# Recognizing a helical face of TsaB

A protein helix offers a partner no deep pocket, only ridges of large side chains and hollows over small ones. On this face of TsaB, the dimerization subunit of the tRNA threonylcarbamoyltransferase complex from Calditrichota, aromatic rings alternate with glycines, and charged groups line the rim. The problem is to cover this uneven surface without crowding it or stranding polar groups.

The target sequence is: MILAIETSSTLCSVSFWENGKTFAEYESDAPMQHATLIGQFVEKGLKELKNPPRLVAVAIGPGSFTGLRIGLSYAQGFCFGREIPIVGVSNHQVLASQKISKTKETFTIIDARRNEVYLAKHKNDEIFEIESHQIIAIENLVEHIPTSAQLIGQQGIAIPENIVSELNEKGIDLKLDVKYSAAKVAQIGKIKSEKIGNDNIETIEPMYIRPFAGVQ

The starting design, a 90-residue minibinder, is: MDDYLEELEELAQIFKSQLTAMRGAVSEILKSANKEDKDEINKFVKDMKNLIKYLKEALKTGDEDVDPEKVHEDFRKSFRKLFKLFKKLR

Predicted structure:
Amino acid sequence: MILAIETSSTLCSVSFWENGKTFAEYESDAPMQHATLIGQFVEKGLKELKNPPRLVAVAIGPGSFTGLRIGLSYAQGFCFGREIPIVGVSNHQVLASQKISKTKETFTIIDARRNEVYLAKHKNDEIFEIESHQIIAIENLVEHIPTSAQLIGQQGIAIPENIVSELNEKGIDLKLDVKYSAAKVAQIGKIKSEKIGNDNIETIEPMYIRPFAGVQ
Amino acid sequence: MDDYLEELEELAQIFKSQLTAMRGAVSEILKSANKEDKDEINKFVKDMKNLIKYLKEALKTGDEDVDPEKVHEDFRKSFRKLFKLFKKLR
Repeated sequence: MILAIETSSTLCSVSFWENGKTFAEYESDAPMQHATLIGQFVEKGLKELKNPPRLVAVAIGPGSFTGLRIGLSYAQGFCFGREIPIVGVSNHQVLASQKISKTKETFTIIDARRNEVYLAKHKNDEIFEIESHQIIAIENLVEHIPTSAQLIGQQGIAIPENIVSELNEKGIDLKLDVKYSAAKVAQIGKIKSEKIGNDNIETIEPMYIRPFAGVQ
Repeated sequence: MDDYLEELEELAQIFKSQLTAMRGAVSEILKSANKEDKDEINKFVKDMKNLIKYLKEALKTGDEDVDPEKVHEDFRKSFRKLFKLFKKLR
């Protein structure tokens, strides 16, 4: 059983997942309650399921500074002393896994606020390893994506209509409807754990956190 | 908006989340630890609870003397010590 945690946005998602099957999943879109909700969701799943977790997969962003730290801190605490390995999964990799073309270059986009976006380019391998990544102003998005690419993004990402039109005119395939879930984190985390290895529980950190005022 | 108070609330939530997640592991290790190690584990748990209480009080009163970066650093230092102890005891 894989325990997965996704808190990179306002969504709090916890999934007990194995080999393509979700055995339990708990979700709430309740900002500022992530710390309480994760504990409640995990306790409920542990009571309902007889198979203990063998791996914890946790979303590491980019995304909400507070949400990511809460989710990762819970995952570290849960794995602590239980001899359960931890694996971090980039939200870019989750998005890239939802690609629509086998042959086009895969780019992923995540809202970074302040008219900026996180942009990543991916390998077309089993976990969509990140080749390059950056934060850019949204008005410069089109010039960073080649003509024959696909661009995958989260549902609700705010991209100005004129930029969407320019992307379409450039021949870029758009999929901007991806819903996050802990099950998708588990799916990538399983493959990463098997093919690459697990993360170090003491040193695992969120990816690309935009500094909160007064914190780096 | 007071960015300082938001930062304190974030730290309190992070510490609460980590303490809640660790509760089961702490309970199991306490069953087999010697007295000295039990005292160290119990001190960590007590210090965490006191820190959360301290942050909650600062939030309630609007106290601006709390240094969030130092509090976070002290917590990480304590966590690393406890993790080292847990690895010793497994």

The binder meets the site mainly through its first and third helices, and each mutant is made from, and compared with, the best design so far. Every structure and outcome here is a computational prediction, not a measurement.

## The center of the site and its borders

The first mutant is A21G+R76Q. Binder A21 rests against target Y74, G77 and F78, while binder R76 forms a salt bridge with target E205. The pair ranks far better, and both swaps are kept. G21 retains a backbone hydrogen bond to target R82, binder T20 gains contact with target Y74, and the salt bridge disappears. Losing the methyl group may let the helices sit closer.

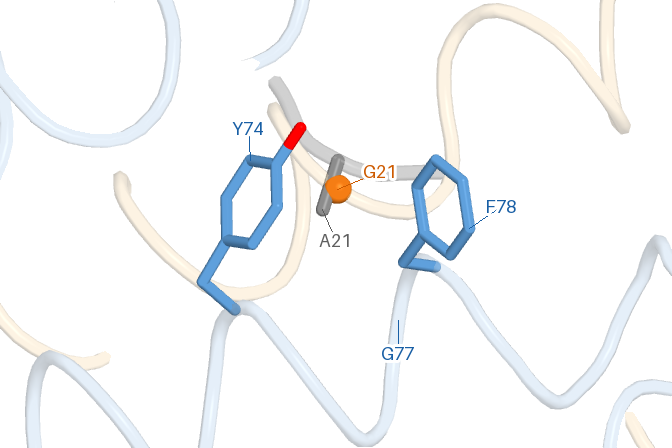
A21G beside target Y74, G77 and F78, with the old side chain in gray, the new one in orange and target residues in blue. Each close-up shows one of several predicted models, with close polar atoms joined by dashes; the discussion ignores those that don't recur across predictions.

In E10D+T20D+F83A, the outgoing E10 hydrogen-bonds to target T66, T20 touches target Y74, and F83 lies against target F80 and E202. This mutant comes out ahead in the prediction and becomes the best design so far. Both aspartates preserve the old contacts, and A83 keeps only target F80. Compact side chains evidently suffice, though the contacts do not explain the gain.

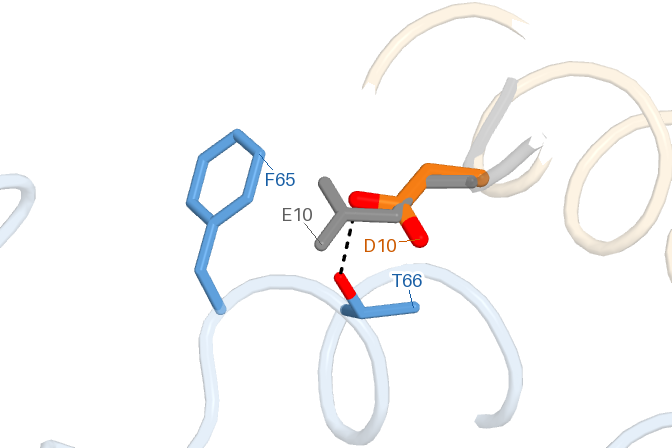
E10D near target F65 and T66.

R23Q+F79P changes an arginine paired with target E43 and a ring covering target G77 and F80. The combination is computed to be strongly unfavorable. Q23 finds no steady partner, and P79 reaches only target F80. The lost charge pair could be responsible, as could proline, which interrupts a helix's backbone hydrogen bonds.

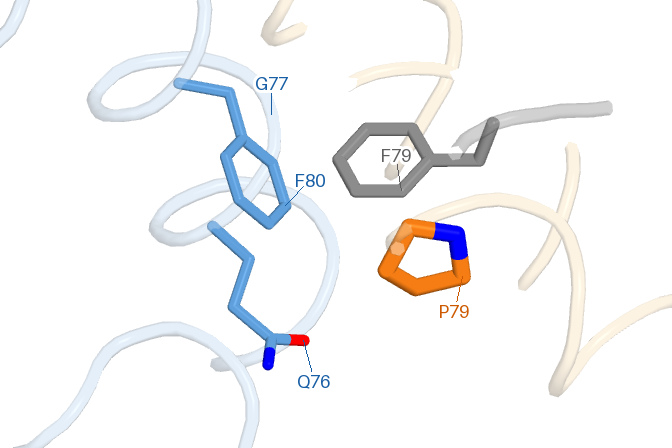
F79P with target Q76, G77 and F80.

Q18T+F79V+R90Y alters the same ring, along with Q18, which leans on target S73, and R90, which pairs with target E83 and hydrogen-bonds to the target's G81 backbone. It ranks far worse. All three new side chains merely graze the surface; threonine and valine probably lack the reach, and tyrosine lacks the charge.

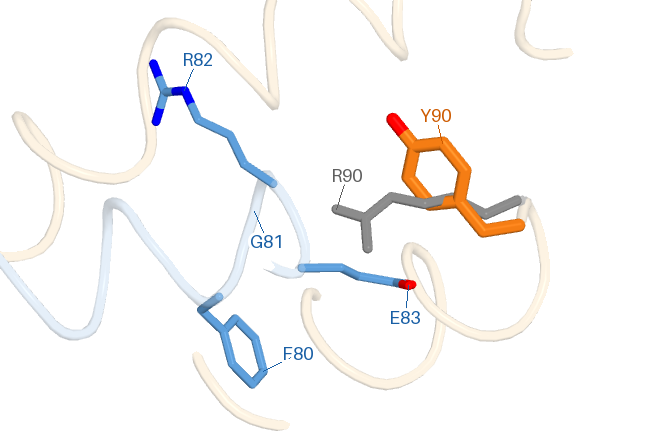
R90Y beside target F80, G81, R82 and E83.

## The surface around target A35, I70 and Y74

Next comes Q13N+K16F+L82A+F86W. Binder Q13 touches target A35 and I70, K16 brushes target A35 and T36, L82 has no steady contact, and F86 covers target G81. The prediction puts this mutant far behind. A82 and W86 reach target F80, but binder S17 loses its hold on target I70. The third helix may be repacking at the first one's expense.

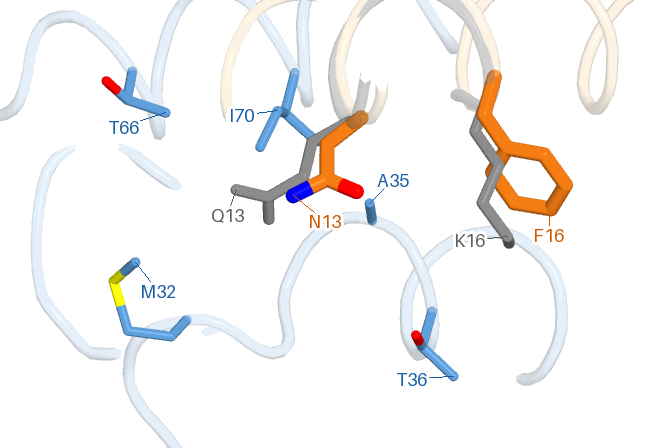
Q13N and K16F near target M32, A35, T36, T66 and I70.

Q13D+S17A revisits Q13 and changes a serine that touches target I70 and hydrogen-bonds to its backbone. The ranking hardly moves, and neither swap is kept. D13 maintains the glutamine's contacts, while A17 nestles against target I70 and Y74. Nonpolar contact seems able to stand in for the hydrogen bond.

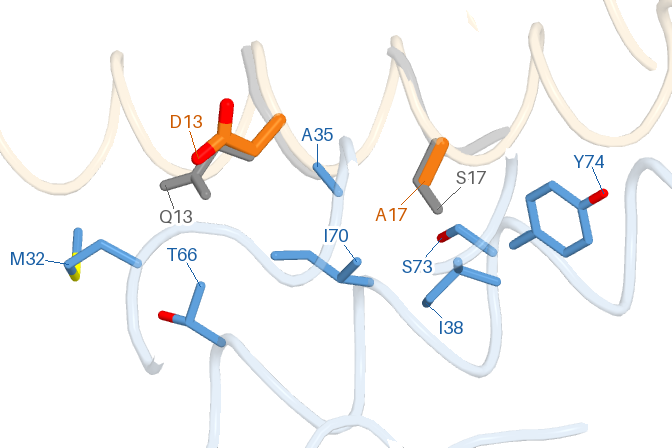
S17A and Q13D among target residues including A35, I70, S73 and Y74.

D20Q+R90A removes two charges, one beside target Y74 and one at target G81 and E83. The result is computed to be highly unfavorable. Q20 still touches the tyrosine, but A90 is too short for either of the arginine's polar interactions. That is the visible loss, although the change at position 20 may also matter.

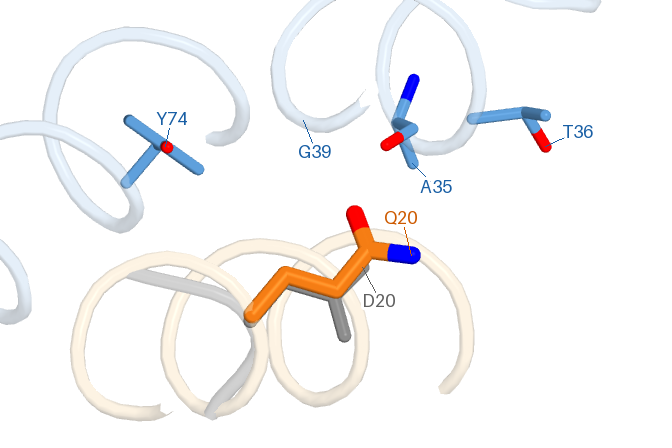
D20Q with target A35, T36, G39 and Y74.

In D20F+L82Y, rings replace the aspartate at target Y74 and a leucine with no steady target contact. This mutant ranks much worse. F20 spreads over target A35, T36 and Y74, binder Q13 loses target A35, and Y82 only skims target F80. The broader contact at position 20 may displace a neighbor.

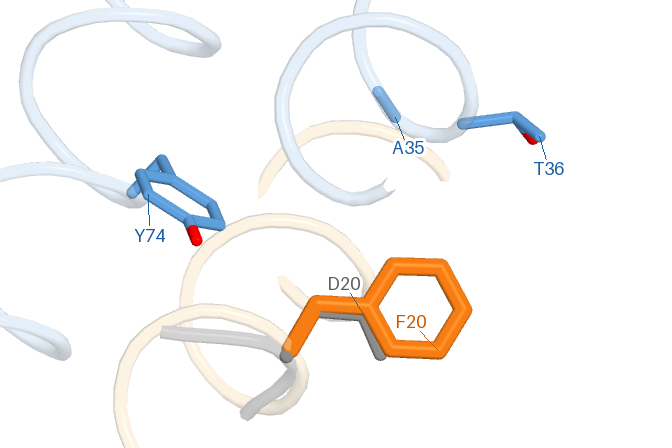
D20F with target A35, T36 and Y74.

S17R+A25Y enlarges the serine at target I70 and an alanine over target G81. It falls far behind in the prediction. R17 hydrogen-bonds to the target's A35 backbone and Y25 reaches target R82, yet binder D10 parts from target T66. The added bulk plausibly levers the first helix out of place.

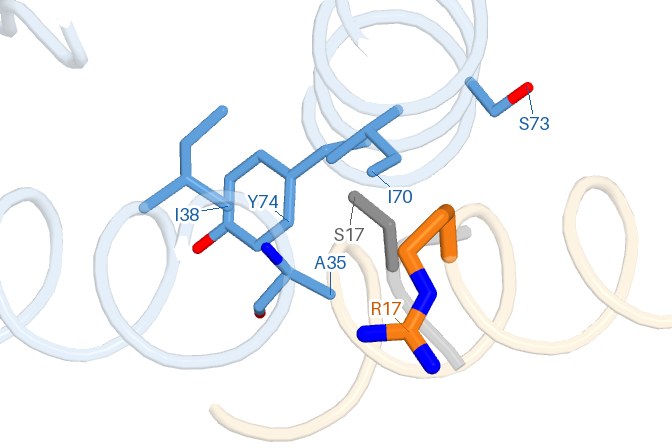
R17 replacing S17 among target A35, I38, I70, S73 and Y74.

S17H+L82F puts rings in place of the serine at target I70 and the uninvolved leucine. The ranking is far worse. No reliable binding arrangement emerges, so contacts cannot be read, but crowding at position 17 would fit the arginine result.

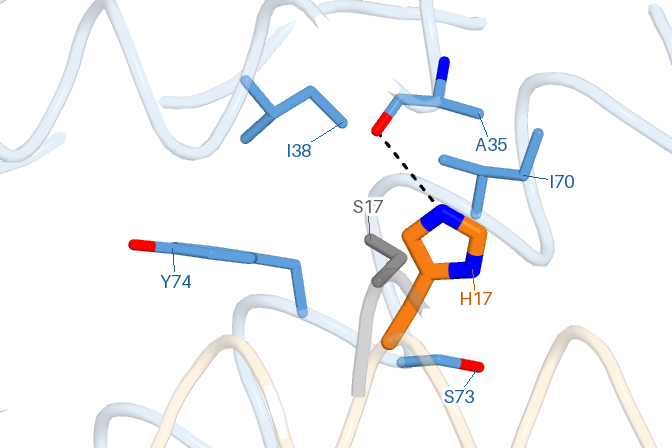
S17H with target A35, I38, I70, S73 and Y74.

## The rim at target E83 and the glycines beside it

S17A+R80W+R90E changes the serine at target I70, an arginine with no steady partner, and the arginine at target G81 and E83. It comes out about level and is set aside. A17 again meets target I70 and Y74, binder W80 finds target F80 and E202, and E90 sits near the like charge of target E83. New packing may offset the repulsion, or this salt bridge may matter little.

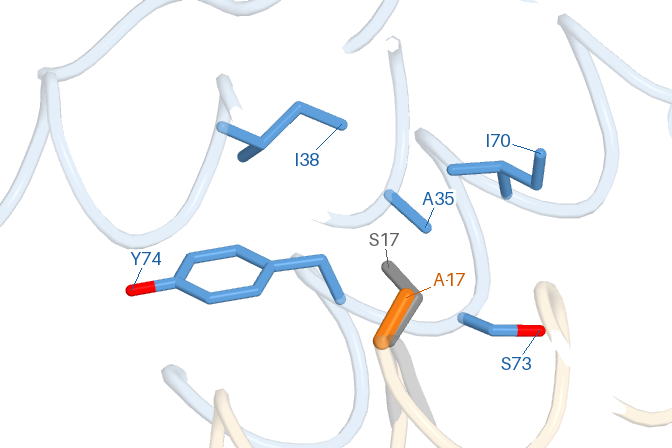
S17A beside target A35, I38, I70, S73 and Y74.

Q13F+Q18Y+G21W+A83M enlarges four binder residues: Q13 at target A35 and I70, Q18 at target S73, G21 at target R82, and A83 at target F80. The set is computed to be very unfavorable. The model cannot place this binder with confidence. Tryptophan in a space fitted to glycine is a likely obstacle, though not the only candidate.

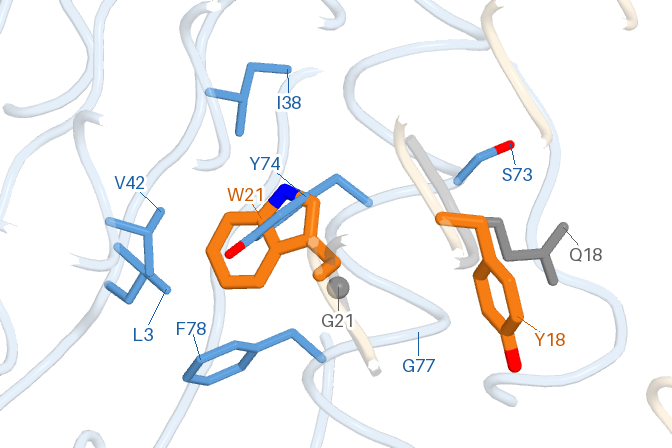
G21W and Q18Y, laid onto the earlier design's pose, with target residues including S73, Y74, G77 and F78.

Q13L+A83M+R90K returns to the binder residues facing target A35 and I70, F80, and G81 and E83, respectively. It ranks about the same and is not carried forward. L13 and M83 reproduce the old contacts, and K90 keeps the backbone hydrogen bond without the salt bridge. These positions appear to have some latitude.

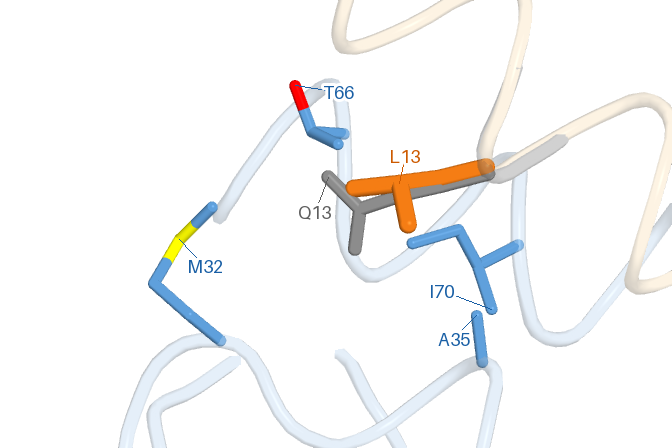
Q13L near target M32, A35, T66 and I70.

G21A+L82K+F86Y changes the glycine bonded to target R82, the uninvolved leucine, and the ring over target G81. The mutant comes out behind in the prediction. K82 and Y86 touch target F80. A21 regains target Y74, G77 and F78, but its hydrogen bond is gone, and binder Q13, S17 and D20 all lose contacts. As the first mutant suggested, even a methyl group here may hold the helices apart.

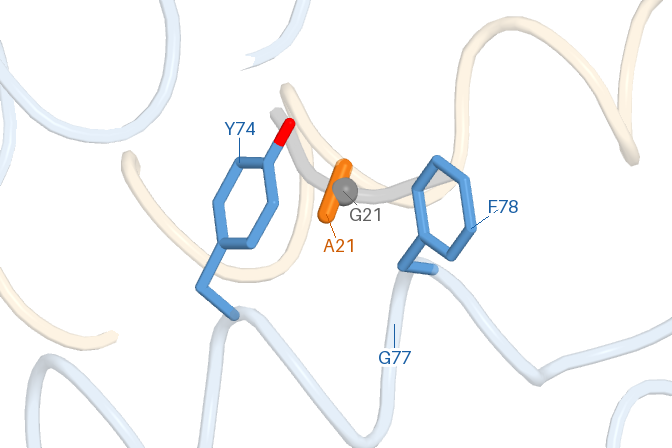
G21A against target Y74, G77 and F78.

## Along the binder's first helix

In K16F+S17A+M22I+S27E, the outgoing K16 brushes target A35 and T36, S17 bonds to target I70, M22 touches target G77, and S27 has no steady contact. The combination is computed to be favorable, and all four swaps enter the best design so far. F16 settles on target A35, A17 meets target I70 and Y74, and I22 spans target G77 and G81; E27 stays free. Better nonpolar coverage is a reasonable explanation, but K16F and S17A have both appeared in mutants that gained nothing, so neither can claim the credit.

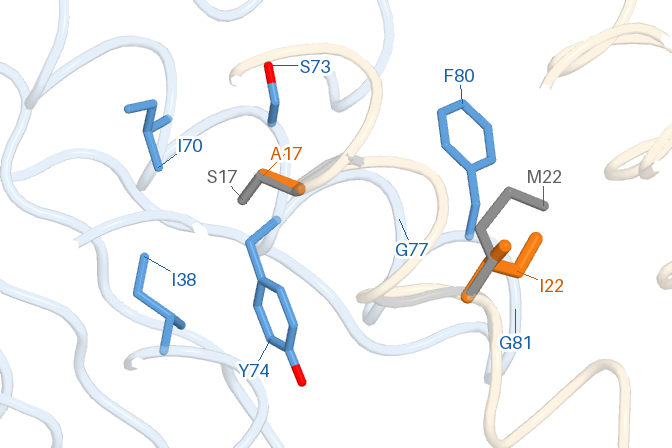
S17A and M22I with target residues including I70, Y74, G77 and G81.

F16L+A25D changes the ring on target A35 and the alanine against target G81 and R82. It ranks far worse. L16 loses touch with the target, and although D25 hydrogen-bonds to the target's R82 backbone, both it and binder I22 leave target G81. One polar bond apparently cannot repay the lost packing.

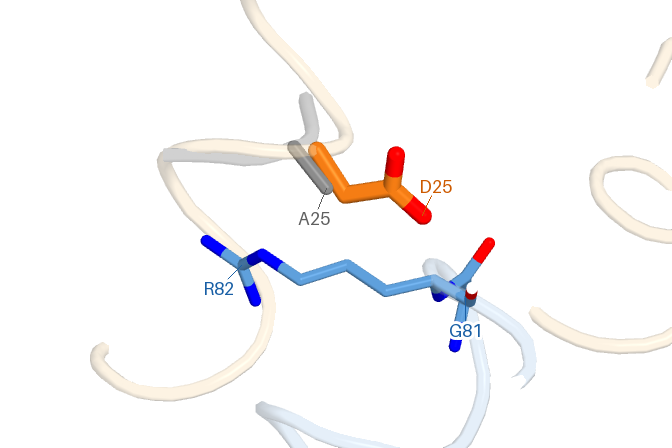
A25D beside target G81 and R82.

F16Y+D20E+F79I+F86Q alters the aspartate at target Y74 and three rings, which lie on target A35, on G77 and F80, and on G81. The prediction leaves it far behind. Y16 and E20 keep their partners, whereas I79 and Q86 make only glancing contact. Flat rings probably cover the glycine-rich surface better than these replacements can.

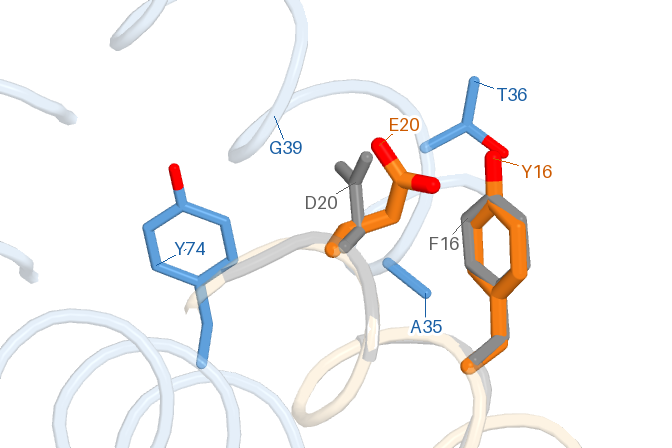
F16Y and D20E near target A35, T36, G39 and Y74.

Q13R+A17L lengthens the glutamine at target I70 and the alanine at target I70 and Y74. This pair is computed to be strongly unfavorable. L17 adds target A35 and S73, and R13 shifts to target T66, while binder D10 and F16 lose their partners. As with arginine, bulk at position 17 seems to unseat the helix.

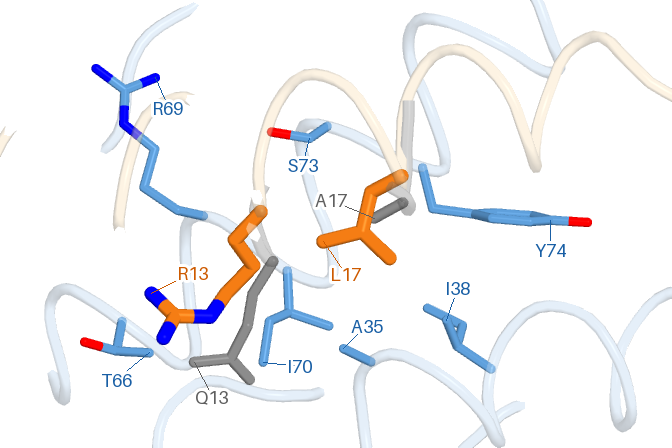
A17L and Q13R among target residues including A35, T66, I70 and Y74.

## The whole interface

The best design overall carries E10D+K16F+S17A+T20D+A21G+M22I+S27E+R76Q+F83A. It ranks far better than the start, and its interface is predicted with confidence.

Its sequence is: MDDYLEELEDLAQIFFAQLDGIRGAVEEILKSANKEDKDEINKFVKDMKNLIKYLKEALKTGDEDVDPEKVHEDFQKSFRKLAKLFKKLR

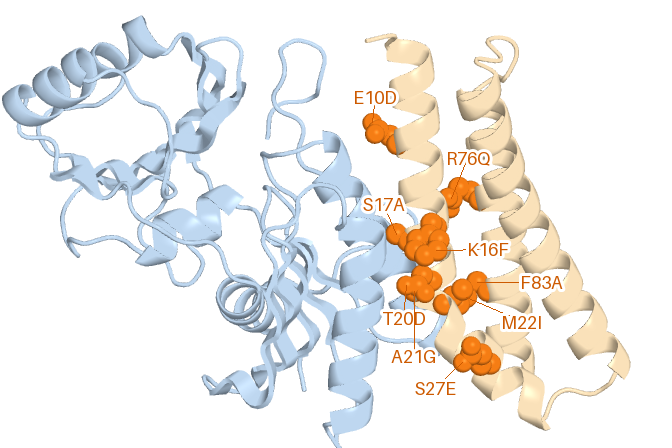
The final complex, with the target in pale blue, the binder in pale orange and side chains that differ from the start as orange spheres.

The predictions favor a first helix that is small where it approaches the target most closely: glycine at binder position 21, bonded through its backbone to target R82, alanine or serine at 17, against target I70, and alanine at 25. Around these, they favor nonpolar cover from binder F16 on target A35, I22 on target G77 and G81, and the third helix's F79 and F86 over target G77, F80 and G81.

Polar contacts complete the preferred interface, with binder D10 at target T66, Q18 at target S73, D20 at target Y74, and R23 paired with target E43. Binder R90 reaches the target's G81 backbone, though lysine and glutamate also appear there in mutants that rank level. Positions 13 and 83 accept some variety.

The predictions disfavor bulk at binder positions 17 and 21, replacement of the rings at 79 and 86, and new contacts that push established ones aside. Since every mutant combines swaps, these preferences are inferences from recurring patterns, and whether any design really binds remains unknown.